The target is an RNA polymerase alpha subunit C-terminal domain-containing protein from Chitinophagaceae.

Target sequence: MDRYAPDIIHIQRSIAHFDLKKCQALAGWLAGHIQAMEIDKQLYKVSIEQLNLSTRALHVLRYNDIITIGQLLKKAVNWDDIKVLKGAGEKVLNEIKQKVDELRQTQ

Starting antibody Fv, numbered sequentially along each chain: VH: QVQLLESGAVLARPGTSVKISCKASGFTITNYAIHWVKQRPGQGLEWIGGNINSDGKTMYDPKFQGRVTITADTSTSTVFMELSSLRSEDTAVYYCAREFIRFLKYWGQGTLVTVSS VL: DIQMTQSPSSLSASVGDRVTITCKASQDINIFLSWYQQKPEKAPKSLIYYTNRLKDGVPSRFSGSGSGTDYTLTISSLQPEDFATYYCLQGYGYPFTFGGGTKVEIK

Folding the sequences together gives this model.
């Protein structure tokens, strides 16, 4: 209970003066935030096959050990890491970029 | 912009077949699952089927298995649903919808199929 | 097949009321639940996906919650334009299955 990270302690101090209504509002927001994180966790486990990518794009991703949406999104944090995938030509890269962009919109 | 435009209303007789279309714009149809949803007058929504992966594999609700066929023509960006052996209970509005990762994100305007005995 | 039990089948409420609609799945659907609004003679309109994510343009008075088998759509302050039938959809497994719908009427 007393062993919080410095950033949590800062937040606790910042909200210490909130009345009950504000605390209830913040708790509601935080519950939704946590659930959004759990939703992302479930999406990360989904196979890249659910993206309905072309057979060529799927083979490129699998060849590079990317088989889940989570692995794809992690790799796509820096687009340069996607550009160097073995077997990826311009058409495949554009297809992957389109799907990553749409996935980012759902997060 | 993503749009799904369905074919016009159909009047059909029992025992015949109907083939309705869903023309897609704003995306490549082989890259997304297109689903079909039935709604009888005054009733709820009912999933019929759709393609479920990039291989073009289709899945159908068992209630429609054997009577429904979902196909696509990539050259015209059009998905089709054919329903055979029509019955009066097939009178309904039929929607096409594009899935994105487990939900039906975009919907066509619906096609009324009327089966009169 | 996953059965979705939606309740109530209809309700009447006044403008400004809090409205709650529930869907119960016959098995765990792991947050893959979406909500749709349908007005007479119109196509369904997506409101919420992945349990609690609002689609762009959906008013913030709409919210979703739930996990496992139990899911809820809430309208915090019902407005005249919210007259519609609402459906849940599980997208966890094929066949996708809708709830039976809830017709919301303003009294």
């Amino acid at each position: 209970m007393d062993r919080y990270a410095p950033d949590i302690i800062h937040i606790q101090r910042s909200i210490a003066h909130f009345d009950l209504k504000k605390c209830q509002a913040l708790a509601g927001w935080l519950a939704g935030h946590i659930q959004a994180m759990e939703i992302d966790k479930q999406l990360y486990k989904v196979s890249i096959e659910q993206l309905n990518l072309s057979t060529r794009a799927l083979h490129v991703l699998r060849y590079n050990d990317i088989i889940t949406i989570g692995q794809l999104l992690k790799k796509a944090v820096n687009w340069d890491d996607i550009k160097v995938l073995k077997g990826a030509g311009e058409k495949v890269l554009n297809e992957i970029k389109q799907k990553v962009d749409e996935l980012r919109q759902t997060q | 912009q993503v749009q799904l435009l369905e074919s016009g209303a159909v009047l059909a007789r029992p025992g015949t077949s109907v083939k309705i279309s869903c023309k897609a714009s704003g995306f490549t149809i082989t890259n997304y699952a297109i689903h079909w949803v039935k709604q009888r007058p005054g009733q709820g929504l009912e999933w019929i089927g759709g393609n479920i992966n990039s291989d073009g594999k289709t899945m159908y609700d068992p209630k429609f298995q054997g009577r429904v066929t979902i196909t696509a023509d990539t050259s015209t960006s059009t998905v089709f649903m054919e329903l055979s052996s029509l019955r009066s209970e097939d009178t309904a509005v039929y929607y096409c919808a594009r899935e994105f990762i487990r939900f039906l994100k975009y919907w066509g305007q619906g096609t009324l199929v009327t089966v009169s005995s | 097949d996953i059965q979705m039990t939606q309740s109530p089948s209809s309700l009447s409420a006044s403008v400004g009321d809090r409205v709650t609609i529930t869907c119960k799945a016959s098995q765990d659907i792991n947050i893959f639940l979406s909500w749709y609004q349908q007005k007479p003679e119109k196509a369904p309109k997506s409101l919420i996906y992945y349990t609690n994510r609002l689609k762009d343009g959906v008013p913030s008075r709409f919210s979703g919650s739930g996990s496992g088998t139990d899911y809820t759509l809430t309208i915090s302050s019902l407005q005249p334009e919210d007259f519609a039938t609402y459906y849940c959809l599980q997208g966890y497994g094929y066949p996708f299955t809708f709830g039976g719908g809830t017709k919301v009427e303003i009294k």

All structures and outcomes here are computational predictions, untested by experiment.

## Candidate 1: CDR-H2

Problem: Is heavy-chain N53L expected to enhance or reduce affinity?

Solution: It is expected to reduce it. Asparagine grazes target N52, while leucine finds no lasting partner, and a new bond from heavy-chain S54 to target N52's backbone apparently cannot compensate. Only improvements carry forward, so the starting design remains the reference, the best so far.

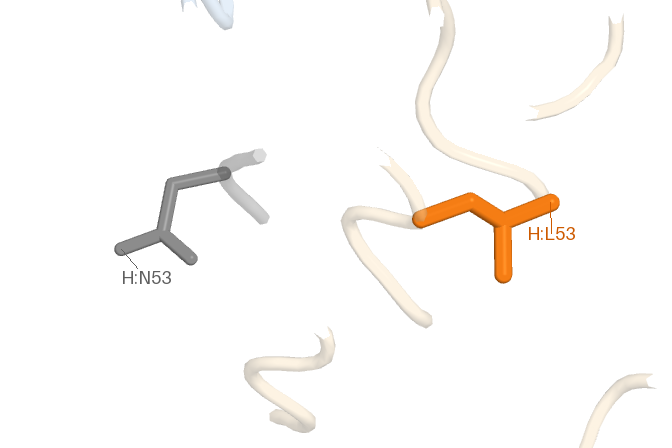
Heavy-chain N53L, with the old side chain gray, the new one orange and no target residues (blue in other close-ups) near enough to draw. These views use one predicted model apiece and draw its polar contacts as dashes; the text goes by what most predictions agree on, which may be fewer bonds.

## Candidate 2: CDR-H1 and CDR-L1

Problem: Is the heavy-chain A33I, light-chain N30Q variant a stronger predicted binder?

Solution: No, weaker. Isoleucine presses against target N52, which alanine only brushes, and glutamine newly grazes target V46. The added contact doesn't explain the decline, and neither mutation can be singled out.

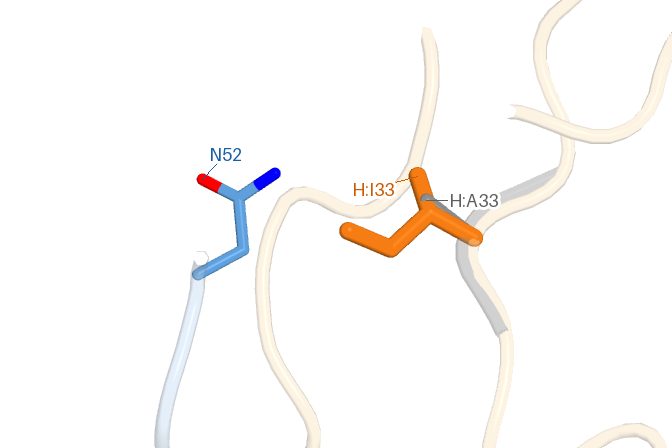
Heavy-chain A33I beside target N52.

## Candidate 3: CDR-H3

Problem: Is predicted binding impaired by heavy-chain R102T?

Solution: Yes, severely. Arginine lies against target Q50, which threonine is probably too short to reach, though the variant cannot be placed reliably enough to tell.

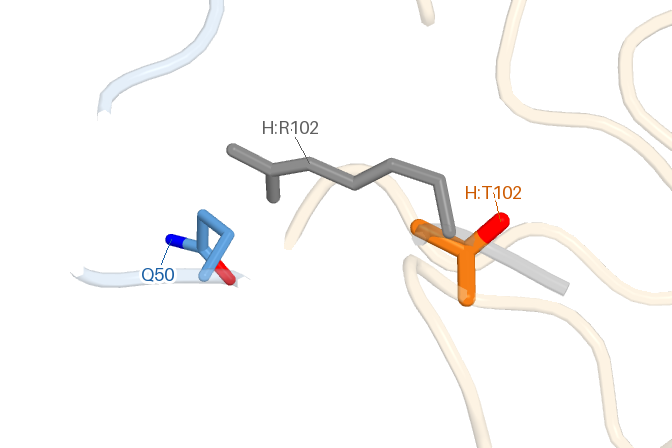
Heavy-chain R102T beside target Q50.

## Candidate 4: CDR-L2

Problem: Imagine changing only light-chain R53M. How would predicted affinity compare?

Solution: It is far lower, and the binding orientation becomes uncertain. Arginine forms a salt bridge with target D40 and hydrogen-bonds to the backbones of target A36 and T106. Methionine's uncharged side chain can do neither, which likely explains the loss.

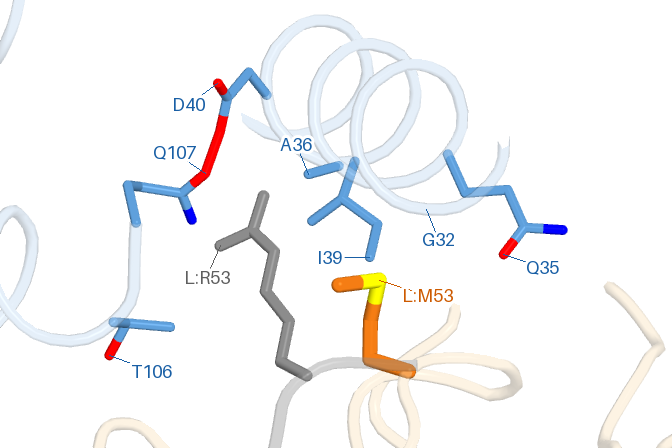
Light-chain R53M near target A36, D40 and T106.

## Candidate 5: CDR-H2 and CDR-L1

Problem: Do heavy-chain D55L and light-chain F32V impair modelled binding?

Solution: Yes, badly, leaving no trustworthy arrangement. In the reference, aspartate skims target T55 and phenylalanine rests on target L43. Shrinking the ring may remove useful hydrophobic contact, but either mutation could be responsible.

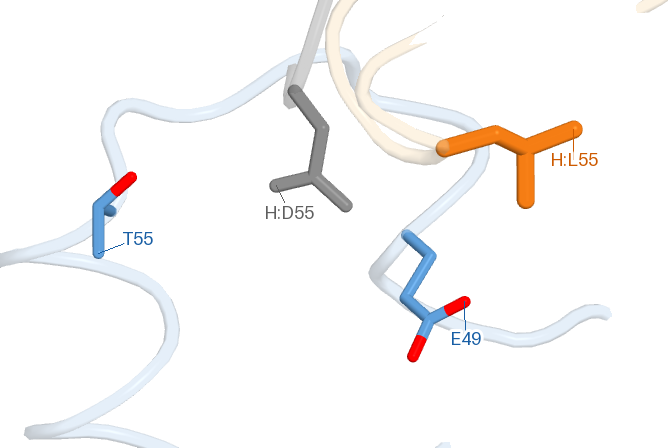
Heavy-chain D55L near target E49 and T55.

## Candidate 6: CDR-L3

Problem: Is light-chain Y94D expected to enhance or reduce affinity?

Solution: Neither is expected. Tyrosine and aspartate both lack a stable target partner here. Heavy-chain F100 and light-chain R53 lose their contacts with target T106, at no evident cost.

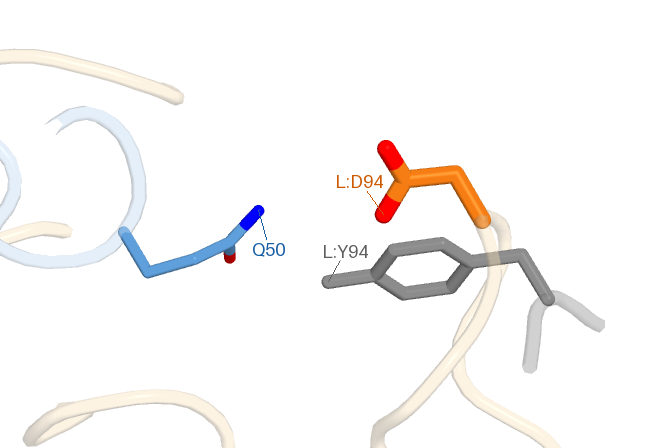
Light-chain Y94D near target Q50.

## Candidate 7: CDR-L1

Problem: Is the light-chain N30Y variant a stronger predicted binder?

Solution: No, weaker. Asparagine makes no consistent contact, and tyrosine just reaches target V46, as glutamine does in candidate 2. Larger residues may fit poorly here, though the contacts don't show why.

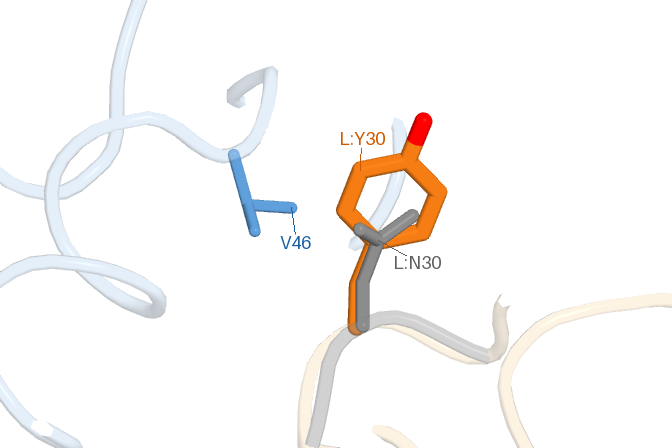
Light-chain N30Y beside target V46.

## Candidate 8: CDR-H3

Problem: Is predicted binding impaired by heavy-chain F100L?

Solution: Not at all; it's enhanced, and this becomes the reference. Leucine keeps phenylalanine's contacts with helical target residues E102 and T106 and trades L103 for Q105. Heavy-chain I101 now reaches target T106, while heavy-chain I52 touches target N52 and heavy-chain R102 hydrogen-bonds to it. The smaller side chain may let the loops settle better, outweighing a lost bond between heavy-chain Y32 and target E102.

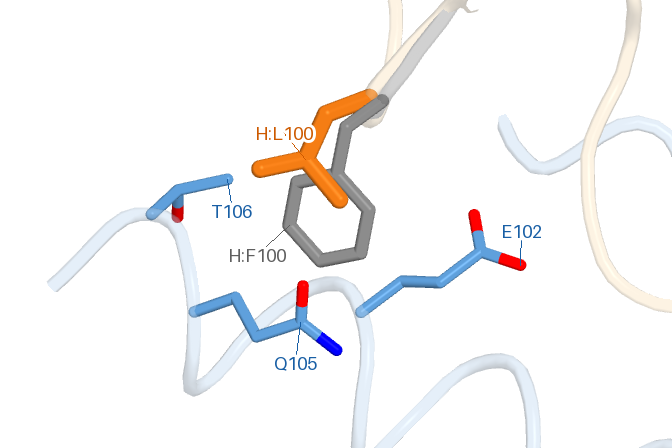
Heavy-chain F100L beside target E102, Q105 and T106.

## Candidate 9: CDR-H3

Problem: Imagine changing only heavy-chain R102L. How would predicted affinity compare?

Solution: It is lower. Arginine now hydrogen-bonds to target N52 and to both the side chain and backbone of target Q50. Leucine merely brushes Q50, and heavy-chain I52 loses target N52. Together with R102T, this suggests a need for a long hydrogen-bond donor.

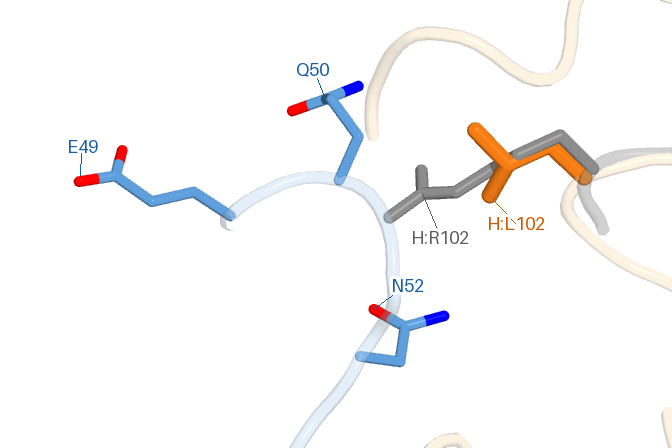
Heavy-chain R102L near target Q50 and N52.

## Candidate 10: CDR-H2

Problem: Does heavy-chain N53K impair modelled binding?

Solution: No, it stays intact, as does the reference. Asparagine now sits against target N52 and lysine has no regular partner, so that contact appears dispensable.

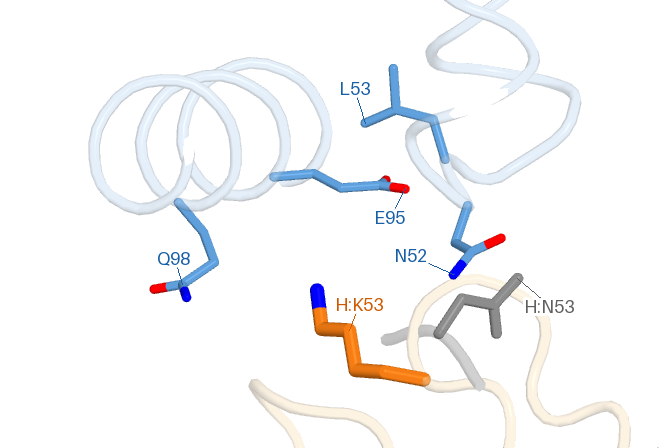
Heavy-chain N53K near target N52, L53, E95 and Q98.

## Candidate 11: CDR-H1 and CDR-L3

Problem: Are heavy-chain N31W and light-chain Y94F expected to enhance or reduce affinity?

Solution: Neither is expected. Tryptophan spreads over target N94, E95 and Q98 but loses asparagine's backbone hydrogen bond to Q98. Phenylalanine, lacking a hydroxyl, gives up the bond tyrosine now makes to target N52. Gains and losses may cancel.

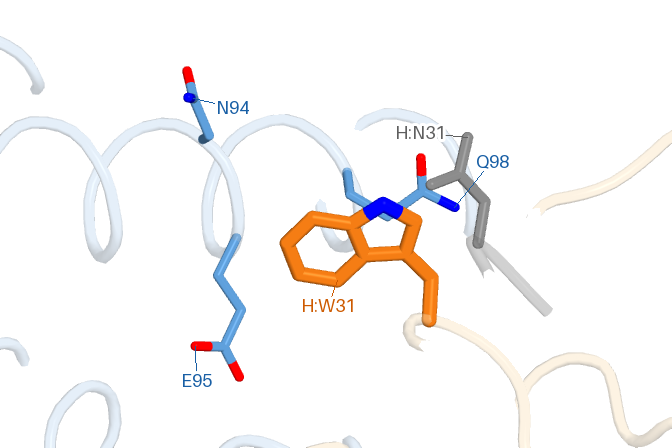
Heavy-chain N31W beside target N94, E95 and Q98.

## Candidate 12: CDR-H2

Problem: Is the heavy-chain N53T variant a stronger predicted binder?

Solution: No, equivalent. Threonine keeps target N52 and adds L53, and backbone hydrogen bonds appear from heavy-chain N31 to target K99 and light-chain Y92 to target Q50, without evident benefit. This position seems to tolerate polar residues better than leucine, although leucine was tried on an earlier reference.

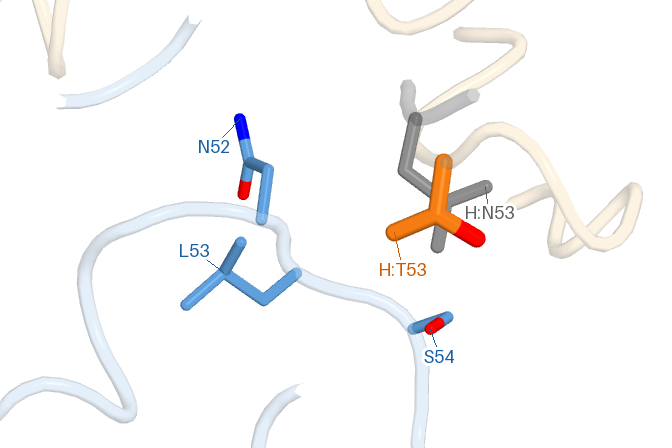
Heavy-chain N53T beside target N52, L53 and S54.

## Candidate 13: CDR-H2 and CDR-L2

Problem: Is predicted binding impaired by heavy-chain D55E with light-chain T51L?

Solution: Not at all; it's enhanced, and both carry forward. Glutamate touches target S54 just as aspartate does, and leucine takes over threonine's contact with target I39. Leucine may suit that hydrophobic partner better, but the partners are unchanged and neither mutation is tested alone.

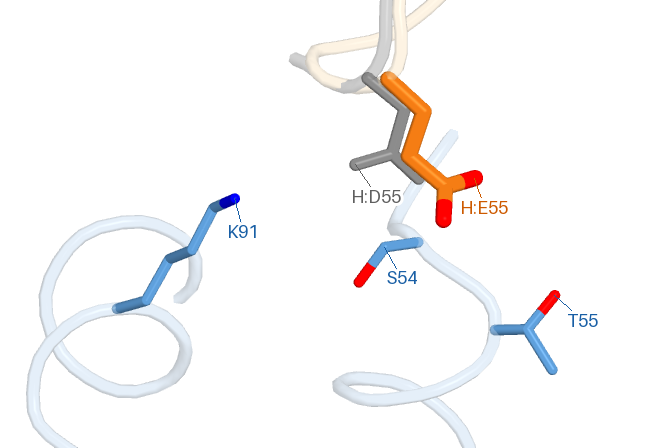
Heavy-chain D55E near target S54, T55 and K91.

## Candidate 14: CDR-H3

Problem: Imagine changing only heavy-chain L100F and F103R. How would predicted affinity compare?

Solution: It is far lower. Phenylalanine at 100 keeps target E102 but loses Q105 and T106, and arginine at 103 loses a faint touch on T106. Heavy-chain Y32 shifts its hydrogen bonding from target Q105 to Q98 and E102, while heavy-chain N31 loses its backbone bond to Q98. Undoing F100L plausibly contributes, but F103R may too.

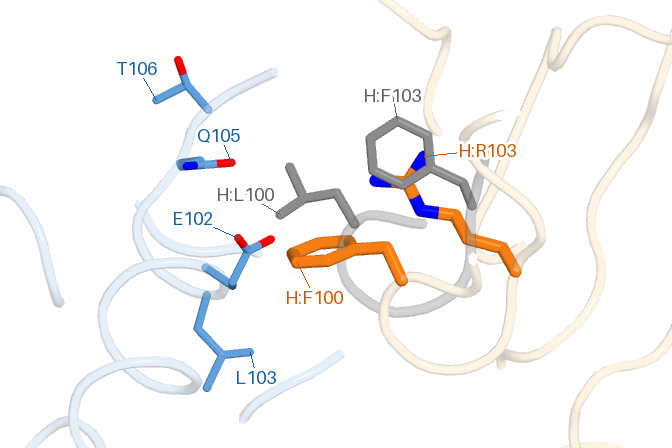
Heavy-chain L100F and F103R near target E102, L103, Q105 and T106.

## Candidate 15: CDR-H1 and CDR-H3

Problem: Do heavy-chain N31T and I101L impair modelled binding?

Solution: Yes, greatly. Threonine still touches target Q98 but loses asparagine's hydrogen bonds to it. Leucine keeps target L51, E102 and L103, adding a backbone bond to E102, but loses T106. Light-chain Y50 also leaves target L43, and light-chain R53 releases T106. New hydrogen bonds elsewhere apparently cannot compensate, and either mutation could be the cause.

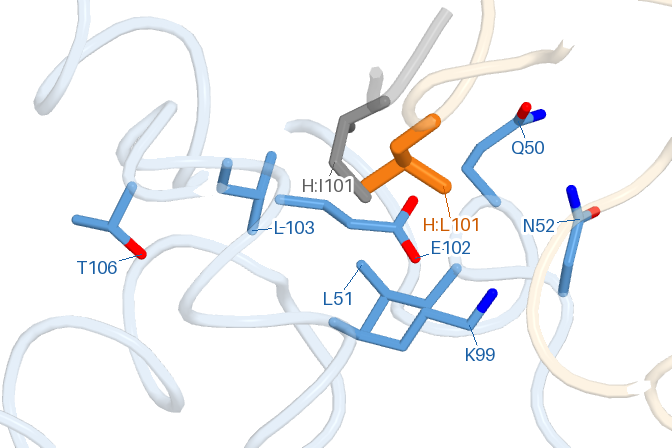
Heavy-chain I101L near target L51, E102, L103 and T106.

## Candidate 16: CDR-L1

Problem: Is light-chain F32L expected to enhance or reduce affinity?

Solution: It is expected to reduce it. Phenylalanine now rests on hydrophobic target V46, whereas leucine meets polar Q50, despite new hydrogen bonds from heavy-chain E99 and light-chain Y92. The ring probably covers this hydrophobic patch better, which also fits candidate 5.

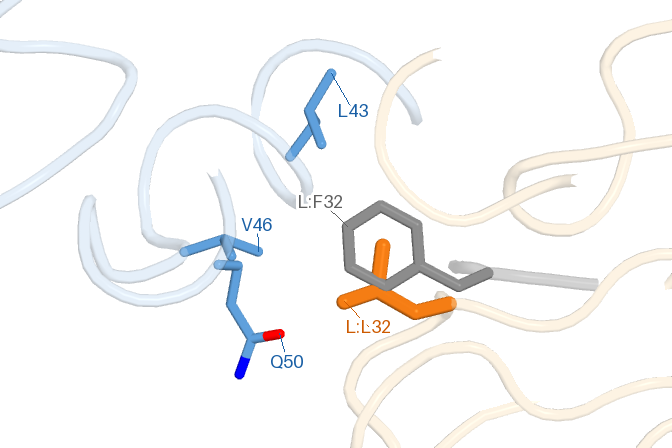
Light-chain F32L near target L43, V46 and Q50.

## Candidate 17: CDR-L2

Problem: Is the light-chain N52G variant a stronger predicted binder?

Solution: Yes, stronger, and it becomes the reference. Asparagine skims target Q35, A36 and I39; glycine skims only Q35 and I39. The backbone of light-chain framework residue G64 gains a hydrogen bond to Q35, so removing the side chain may ease the approach to this helix.

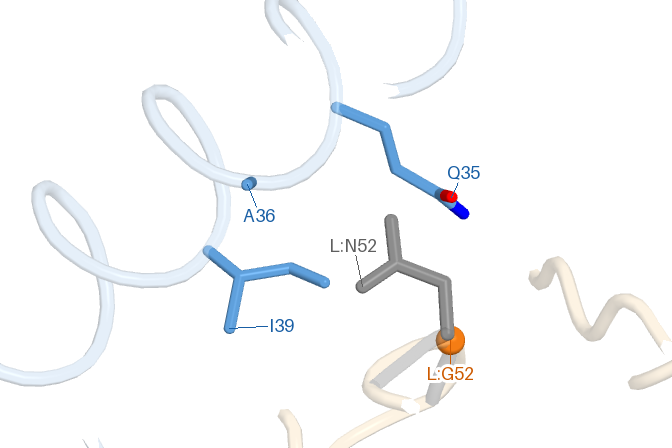
Light-chain N52G near target Q35, A36 and I39.

## Candidate 18: CDR-H2 and CDR-H3

Problem: Is predicted binding impaired by heavy-chain E55Y with L100F?

Solution: Yes, severely. Tyrosine still touches target S54, and phenylalanine keeps target E102, Q105 and T106. However, heavy-chain I101 loses T106 and heavy-chain R102 loses its bond to target N52, while heavy-chain Y32 regains its bond to E102. This largely reverses candidate 8, suggesting that the ring disturbs its neighbors, though E55Y may contribute.

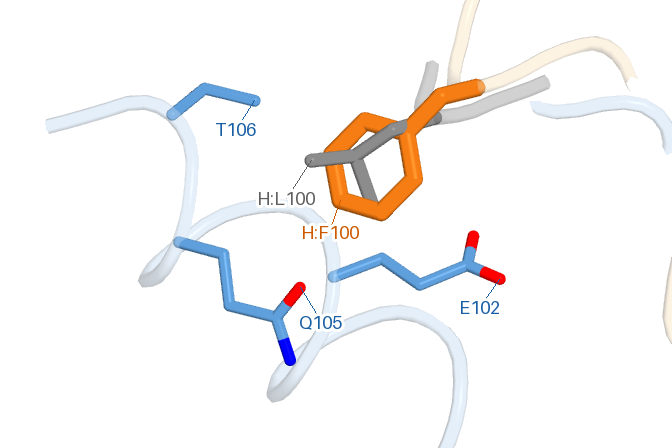
Heavy-chain L100F beside target E102, Q105 and T106.

## What the predictions favor

The best design carries heavy-chain D55E and F100L with light-chain T51L and N52G. It has a confidently modelled interface and is predicted to bind far better than the start.

Final sequence: VH: QVQLLESGAVLARPGTSVKISCKASGFTITNYAIHWVKQRPGQGLEWIGGNINSEGKTMYDPKFQGRVTITADTSTSTVFMELSSLRSEDTAVYYCARELIRFLKYWGQGTLVTVSS VL: DIQMTQSPSSLSASVGDRVTITCKASQDINIFLSWYQQKPEKAPKSLIYYLGRLKDGVPSRFSGSGSGTDYTLTISSLQPEDFATYYCLQGYGYPFTFGGGTKVEIK

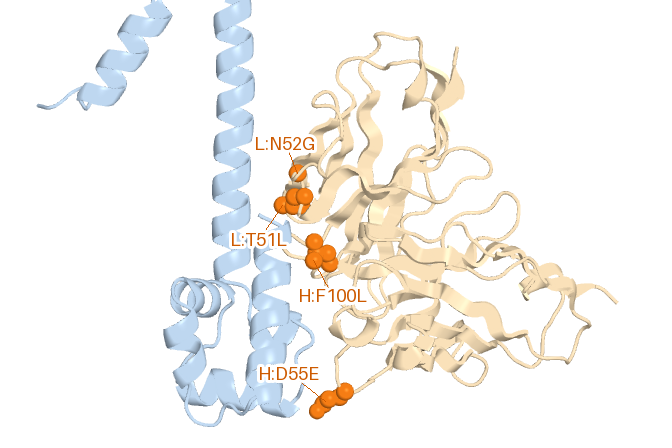
The final complex, with the target pale blue, the binder pale orange and the mutated side chains as orange spheres.

The predictions favor arginine at light-chain 53, pairing with target D40, and at heavy-chain 102, donating hydrogen bonds to target Q50 and N52. They favor leucine over phenylalanine at heavy-chain 100, against the target's E102–T106 helix, with heavy-chain I101 covering target L51 and L103. On the light chain, they favor an aromatic ring at 32 near target L43 and V46, and glycine at 52 beside target Q35. Heavy-chain E55 and light-chain L51 are supported only as a pair.

Heavy-chain 53 accepts the polar residues tried, and light-chain 94 appears tolerant. The changes to avoid are replacing either arginine with an uncharged residue, shrinking light-chain F32, enlarging light-chain N30, placing leucine at heavy-chain 53 and restoring the ring at heavy-chain 100.